Scientist: The target is the head-tail connector protein from Paenibacillus larvae: GDQTLSTLLESAKEYLANTGVKESNNYLYKLAVMVWVSIYYEMDDRTLDKLKQSLQTMILQLREVPAT

The starting antibody Fv, numbered sequentially along each chain, is: VH: EVQLQESGPSLVKPSQTLSLTCSVTGVSITKRDWNWIRKFPGNKFEYMGYIDFIGWTNYNPSLKSRISFTRDTSKNQFYLKLNSVTTEDTATYYCAIHLEWIWGAGTTVTVSS VL: DVVMTQSPVSLPVSLGDQASISCRSSQSLVTVNGNNNLHWFLQKPGQSPKLLIYKASNRYSGVPDRFSGSGSGTDFTFKISRVEAEDLGVYFCFQALTLPLTFGGGTKLEIK

Here is the predicted structure of the unmutated complex.
Amino acid sequence: GDQTLSTLLESAKEYLANTGVKESNNYLYKLAVMVWVSIYYEMDDRTLDKLKQSLQTMILQLREVPAT
Amino acid sequence: EVQLQESGPSLVKPSQTLSLTCSVTGVSITKRDWNWIRKFPGNKFEYMGYIDFIGWTNYNPSLKSRISFTRDTSKNQFYLKLNSVTTEDTATYYCAIHLEWIWGAGTTVTVSS
Amino acid sequence: DVVMTQSPVSLPVSLGDQASISCRSSQSLVTVNGNNNLHWFLQKPGQSPKLLIYKASNRYSGVPDRFSGSGSGTDFTFKISRVEAEDLGVYFCFQALTLPLTFGGGTKLEIK
């Protein structure tokens, strides 16, 4: 129930951080988290591909380039 | 420091499959996105796509029917296969890490009879 | 695909001159955060590409301050304030917003 959702939300945030997207109150960030969680529950391959593409587009919008 | 090195055949015959390896040091491939890019004669680059740190792929639609990426996290390597090559696939092939955009040295592949 | 149009194709300069390179995209490169996902690379002869400017105007670590970038939306400019011999090579703009990611056609910087 709530523990499973909480675990998925933390996993989404960790995934996004590893791609270079910092946690924020930005609407698009929150949507990206929700799309990542939706991918977890998705069983149809075409819908899964569309969700992944949508997430990839959001990541490109949100991503920061490290100056290192 | 992060380093990438491409390896594979320098000559491939038409209709065969091109297979390339990118070897990564300095960071685990379980982070970031791992890209393939090629440069044709005449200074024209083509972004081929990426494999991300959990193994999800995105391919340039122009290549989608012929291309696949895989990885081996235990060897810290990721791979390119390009099926049914023609002379138009002759290029220098690079691997690169997103977000830092550090590129490998590149490997030149000629497709010829 | 987003088309990246780069000019000039070849840019002969004398050492110490200013160099200016133009890049235009067929679609806006502005993100929801107000950044421009346009990067500039240099490929020197016999070397792999190296990142110089990211997000239109930010110099990458270790890049000399004679290199700069500007522009927004669809029109971008890369400048070298005082060209040095080590700056020879081909400069590329690159959009990192819309898949598939795409490159400009390149500008060869050559010393007269």

Every effect on binding discussed here comes from computed structures and their evaluation, not from experiment.

What happens with light-chain N37P and Y54R?

Colleague: The pair is predicted to be damaging. Proline stiffens CDR-L1 and arginine replaces a framework aromatic, but neither this variant nor the starting design docks reliably, so contacts cannot explain the result. The starting design remains the template.

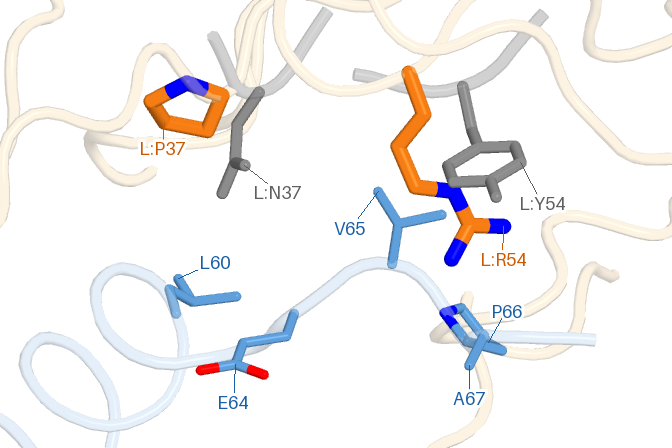
Light-chain N37P and Y54R are shown with target L60 and E64 to A67, with old side chains gray, new ones orange and target residues blue. In every panel, a dashed line is a polar contact in that particular model; only those that persist from model to model count as bonds in the text.

Scientist: And heavy-chain N58D with L99P?

Colleague: These are also predicted to be damaging. CDR-H2 gains a negative charge and CDR-H3 a rigid ring, but with the binding mode still uncertain, the cause is unclear.

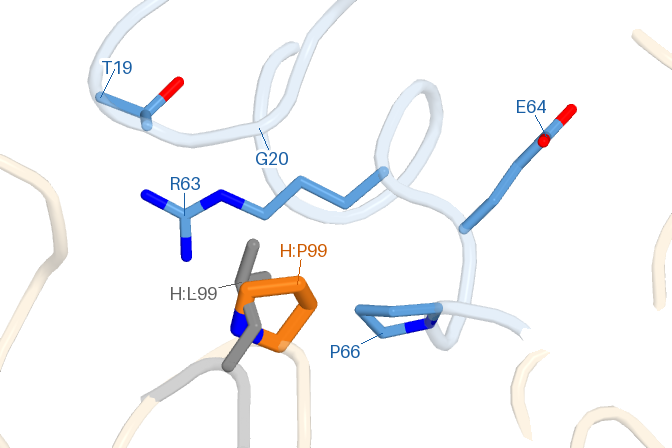
Heavy-chain L99P is shown with target T19, G20, R63, E64 and P66.

Scientist: What about heavy-chain D52V with light-chain V32S and L97I?

Colleague: The prediction is again damaging. CDR-H2 loses a charge, CDR-L1 becomes more polar and a CDR-L3 side chain branches differently, with no dependable contacts to interpret. The template is unchanged.

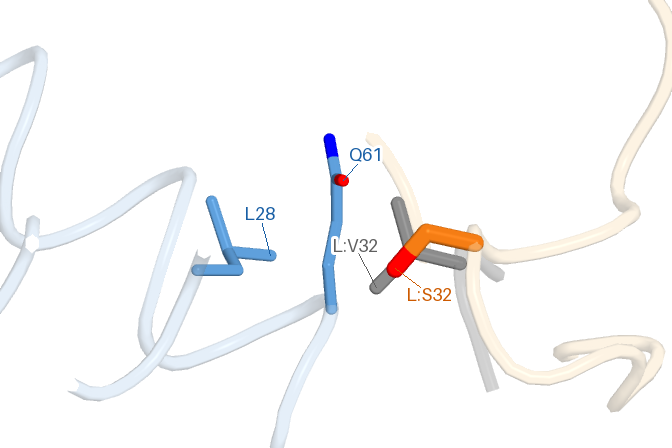
Light-chain V32S is shown with target L28 and Q61.

Scientist: How do heavy-chain H98M and L99P fare?

Colleague: Together they are predicted to be advantageous, and this variant becomes the template. A well-defined complex appears, with both CDR-H3 residues lying against target R63. Methionine and proline may suit the nonpolar stretch of that arginine, while proline could also steady the loop. L99P was part of a damaging pair earlier, and neither mutation is tested alone, so the credit is shared.

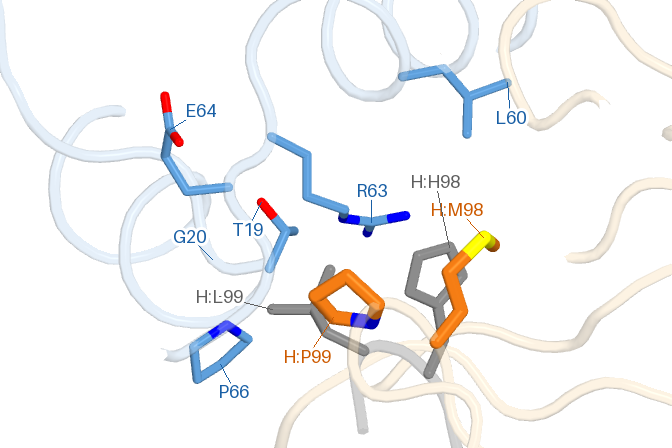
Heavy-chain H98M and L99P are shown with target T19, G20, L60, R63, E64 and P66.

Scientist: What do heavy-chain D52W and light-chain V32N do?

Colleague: They are predicted to be severely damaging. In the template, heavy-chain D52 hydrogen-bonds to target Y15, while light-chain V32 touches target L28 and makes a backbone hydrogen bond to target Q61. The variant has no reliable placement. Tryptophan may crowd a polar site, asparagine may suit the leucine poorly, or both.

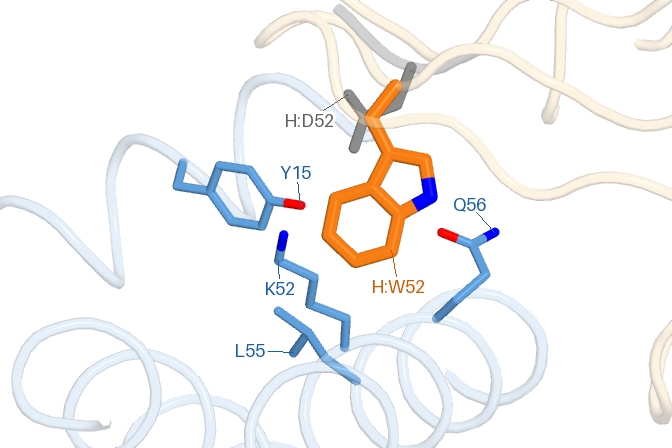
Heavy-chain D52W is shown with target Y15, K52, L55 and Q56.

Scientist: Suppose we combine heavy-chain F53Y and P99L with light-chain N36S.

Colleague: That is predicted to be damaging, and the docking becomes uncertain. Heavy-chain F53 rests on target Y15, N18 and T19, and heavy-chain P99 on target R63, whereas light-chain N36 has no consistent contact. Undoing the proline or enlarging the aromatic side chain could each be responsible.

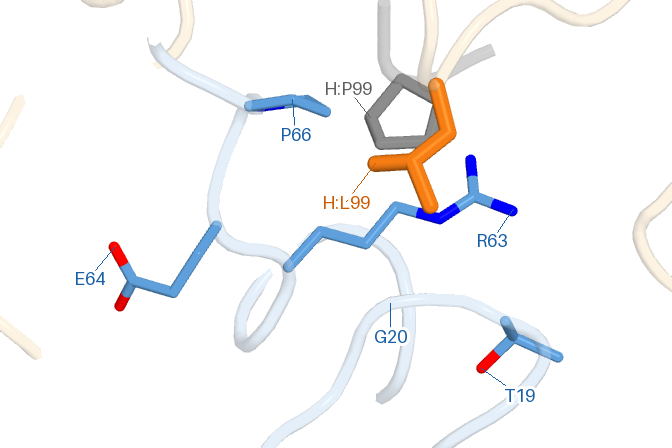
Heavy-chain P99L is shown with target T19, G20, R63, E64 and P66.

Scientist: And light-chain L99K by itself?

Colleague: Lysine there is predicted to be damaging. The template's CDR-L3 leucine meets L60 on a target helix, and the variant loses its defined binding mode. A charged group is probably a poor partner for that hydrophobic patch.

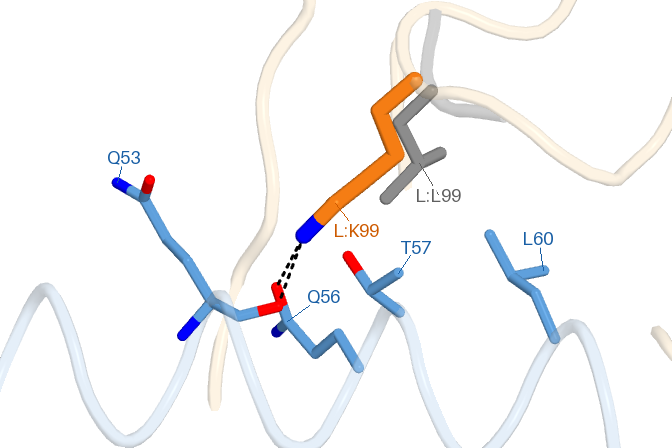
Light-chain L99K is shown with target Q53, Q56, T57 and L60.

Scientist: What about heavy-chain R32K and Y50S?

Colleague: The pair comes out as damaging in the prediction. Heavy-chain R32 in CDR-H1 hydrogen-bonds to the backbone of target N18, including through its own backbone. Heavy-chain Y50 in CDR-H2 both touches and hydrogen-bonds to target Q56. Lysine keeps the charge but has fewer donors, and serine lacks tyrosine's reach. Either might explain why the complex is no longer well defined.

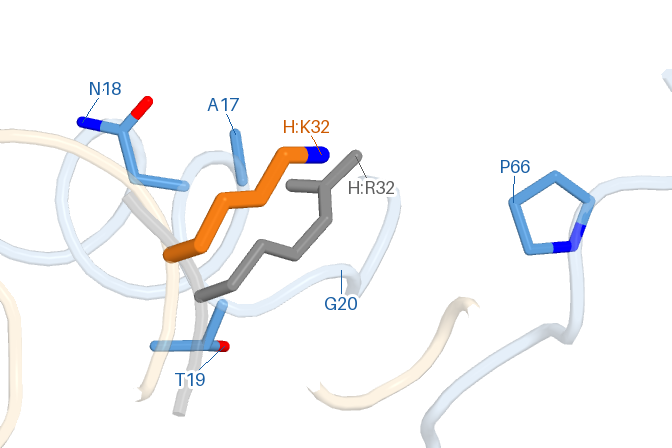
Heavy-chain R32K is shown with target A17, N18, T19, G20 and P66.

Scientist: How about light-chain N33S, K55H and L101W?

Colleague: This combination is predicted to be highly damaging. Light-chain N33 hydrogen-bonds to target N26, light-chain K55 in CDR-L2 to the backbone of target R63, and light-chain L101 just grazes target L60. The variant does not dock convincingly. Shorter side chains may miss their partners, or tryptophan may not fit, but the effects cannot be separated.

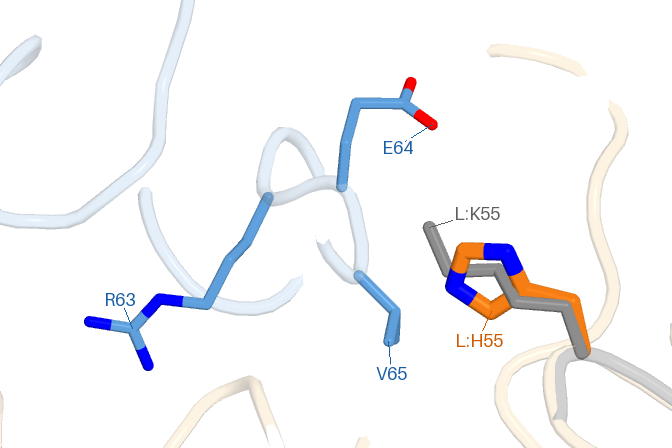
Light-chain K55H is shown with target R63, E64 and V65, with the variant laid onto the template's pose.

Scientist: What does light-chain L97P do?

Colleague: It is predicted to be very damaging on its own. The leucine lies against target Q61, and with proline no trustworthy complex emerges. Proline offers less surface and restricts the backbone, so it may distort CDR-L3 as well as lose the contact.

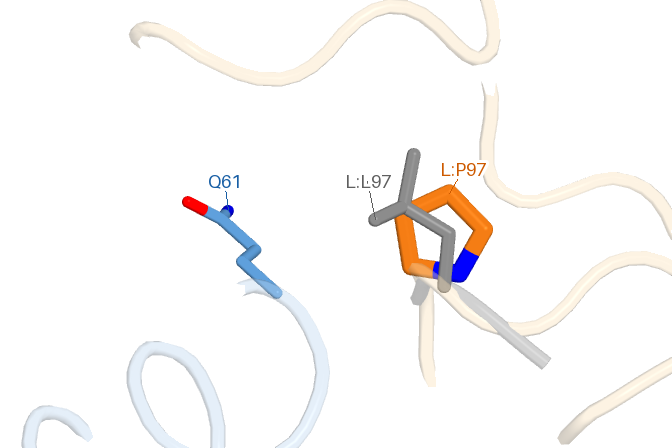
Light-chain L97P is shown with target Q61.

Scientist: And heavy-chain E100I?

Colleague: A strongly damaging effect is predicted. The CDR-H3 glutamate sits against target P66, and the isoleucine variant cannot be placed reliably. That contact alone does not explain the loss, since isoleucine could also pack against proline. The loop may need glutamate's charge or flexibility.

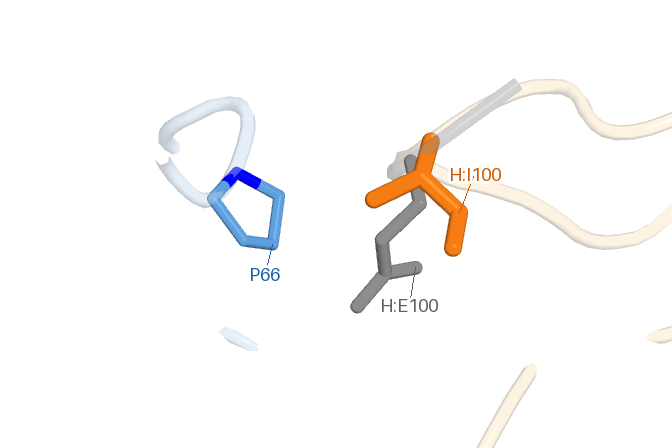
Heavy-chain E100I is shown with target P66.

Scientist: What about heavy-chain N58T?

Colleague: It is predicted to be damaging. The asparagine touches and hydrogen-bonds to target Q56, while threonine leaves the docking unresolved. Although still polar, this shorter, branched side chain probably cannot reproduce the pairing between two amides.

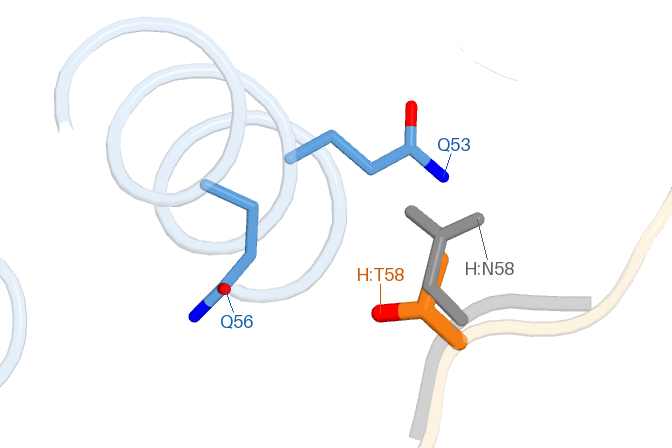
Heavy-chain N58T is shown with target Q53 and Q56.

Scientist: Consider heavy-chain D33E and E100M with light-chain Y54I.

Colleague: Those are predicted to be damaging, with no settled binding mode. Heavy-chain D33 in CDR-H1 forms a salt bridge with target R63, heavy-chain E100 meets target P66, and light-chain Y54 rests on target V65. A longer acid could misalign the salt bridge, but losing the other charge or the aromatic ring could matter as much.

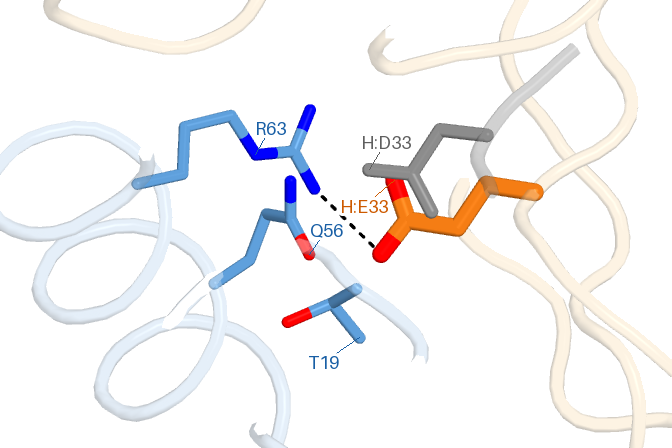
Heavy-chain D33E is shown with target T19, Q56 and R63.

Scientist: And light-chain N37F?

Colleague: The prediction marks it as damaging, so the template still carries only heavy-chain H98M and L99P. Light-chain N37 hydrogen-bonds to the backbone of target L60. A phenyl ring cannot do that and needs more room, which may be why the variant's placement is uncertain.

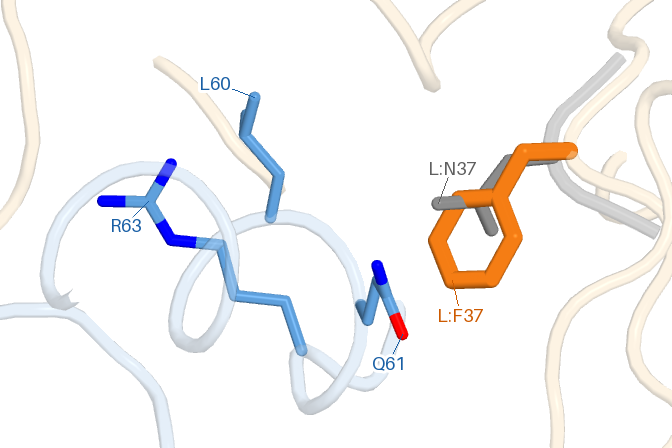
Light-chain N37F is shown with target L60, Q61 and R63.

Scientist: What happens with heavy-chain F53N?

Colleague: It is predicted to be strongly advantageous and joins the template. Phenylalanine in this CDR-H2 position touches target Y15, N18 and T19. Asparagine keeps the first two contacts and gives up the third, while neighboring heavy-chain D52 now packs against target Y15. A smaller, polar side chain may let the loop sit more snugly on this rather polar helix surface.

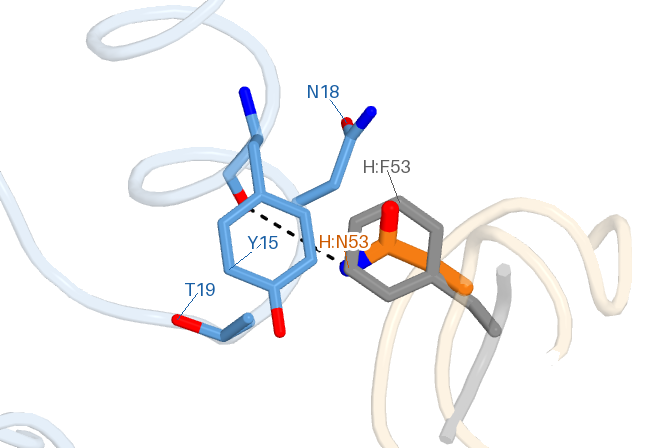
Heavy-chain F53N is shown with target Y15, N18 and T19.

Scientist: How about light-chain V30L, N33V and Y60R?

Colleague: The set is predicted to be advantageous and is carried forward. Light-chain position 30 has no consistent contact before or after. Light-chain N33V trades the hydrogen bond to target N26 for glancing contacts with target N26, Q61 and L62, so that bond seems dispensable. In CDR-L2, light-chain Y60R leaves target V65 to touch target T68 and hydrogen-bond to its backbone.

Heavy-chain P99 and light-chain K55 now cover target V65, and light-chain S61 forms a backbone-to-backbone hydrogen bond with target A67. A fuller hold on the target's C-terminal tail is a plausible cause, though no mutation is isolated.

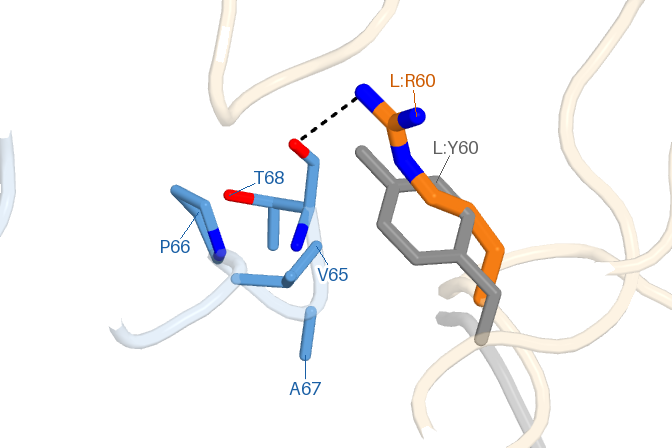
Light-chain Y60R is shown with target V65, P66, A67 and T68.

Scientist: Which design is best overall?

Colleague: This one, with heavy-chain F53N, H98M and L99P and light-chain V30L, N33V and Y60R. It has a confidently modelled interface and is predicted to bind far better than the starting design: VH: EVQLQESGPSLVKPSQTLSLTCSVTGVSITKRDWNWIRKFPGNKFEYMGYIDNIGWTNYNPSLKSRISFTRDTSKNQFYLKLNSVTTEDTATYYCAIMPEWIWGAGTTVTVSS VL: DVVMTQSPVSLPVSLGDQASISCRSSQSLLTVVGNNNLHWFLQKPGQSPKLLIYKASNRRSGVPDRFSGSGSGTDFTFKISRVEAEDLGVYFCFQALTLPLTFGGGTKLEIK

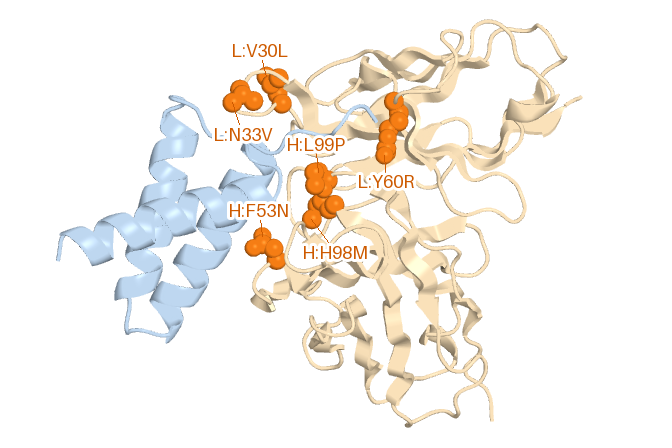
The whole final complex is shown with the target pale blue, the binder pale orange and side chains that differ from the start as orange spheres.

Scientist: So what does this target want from a binder?

Colleague: Around target Y15 and N18, the predictions favor compact polar residues at heavy-chain 52 and 53, with N53 bonding to the target Y15 backbone in the final model and heavy-chain R32 to that of target N18. Heavy-chain I54 and W56 add hydrophobic cover over target Y15 and W36, though neither is varied. Target Q56 suits hydrogen-bonding partners, heavy-chain Y50 and, on the evidence of the earlier template, N58.

Target L60 and Q61 favor nonpolar light-chain V32, L97 and L99, with light-chain N37 bonding to the backbone. Target R63 takes a salt bridge from heavy-chain D33 and packing from heavy-chain M98 and P99. Along the target's tail, heavy-chain E100 and light-chain Y54 supply packing, while light-chain K55, R60 and S61 bond to the backbone.

The clearest things to avoid, because single mutations predict a loss, are lysine at light-chain 99, proline at light-chain 97, phenylalanine at light-chain 37, isoleucine at heavy-chain 100 and threonine at heavy-chain 58. At heavy-chain 53, the predictions strongly prefer a small amide to the original aromatic ring.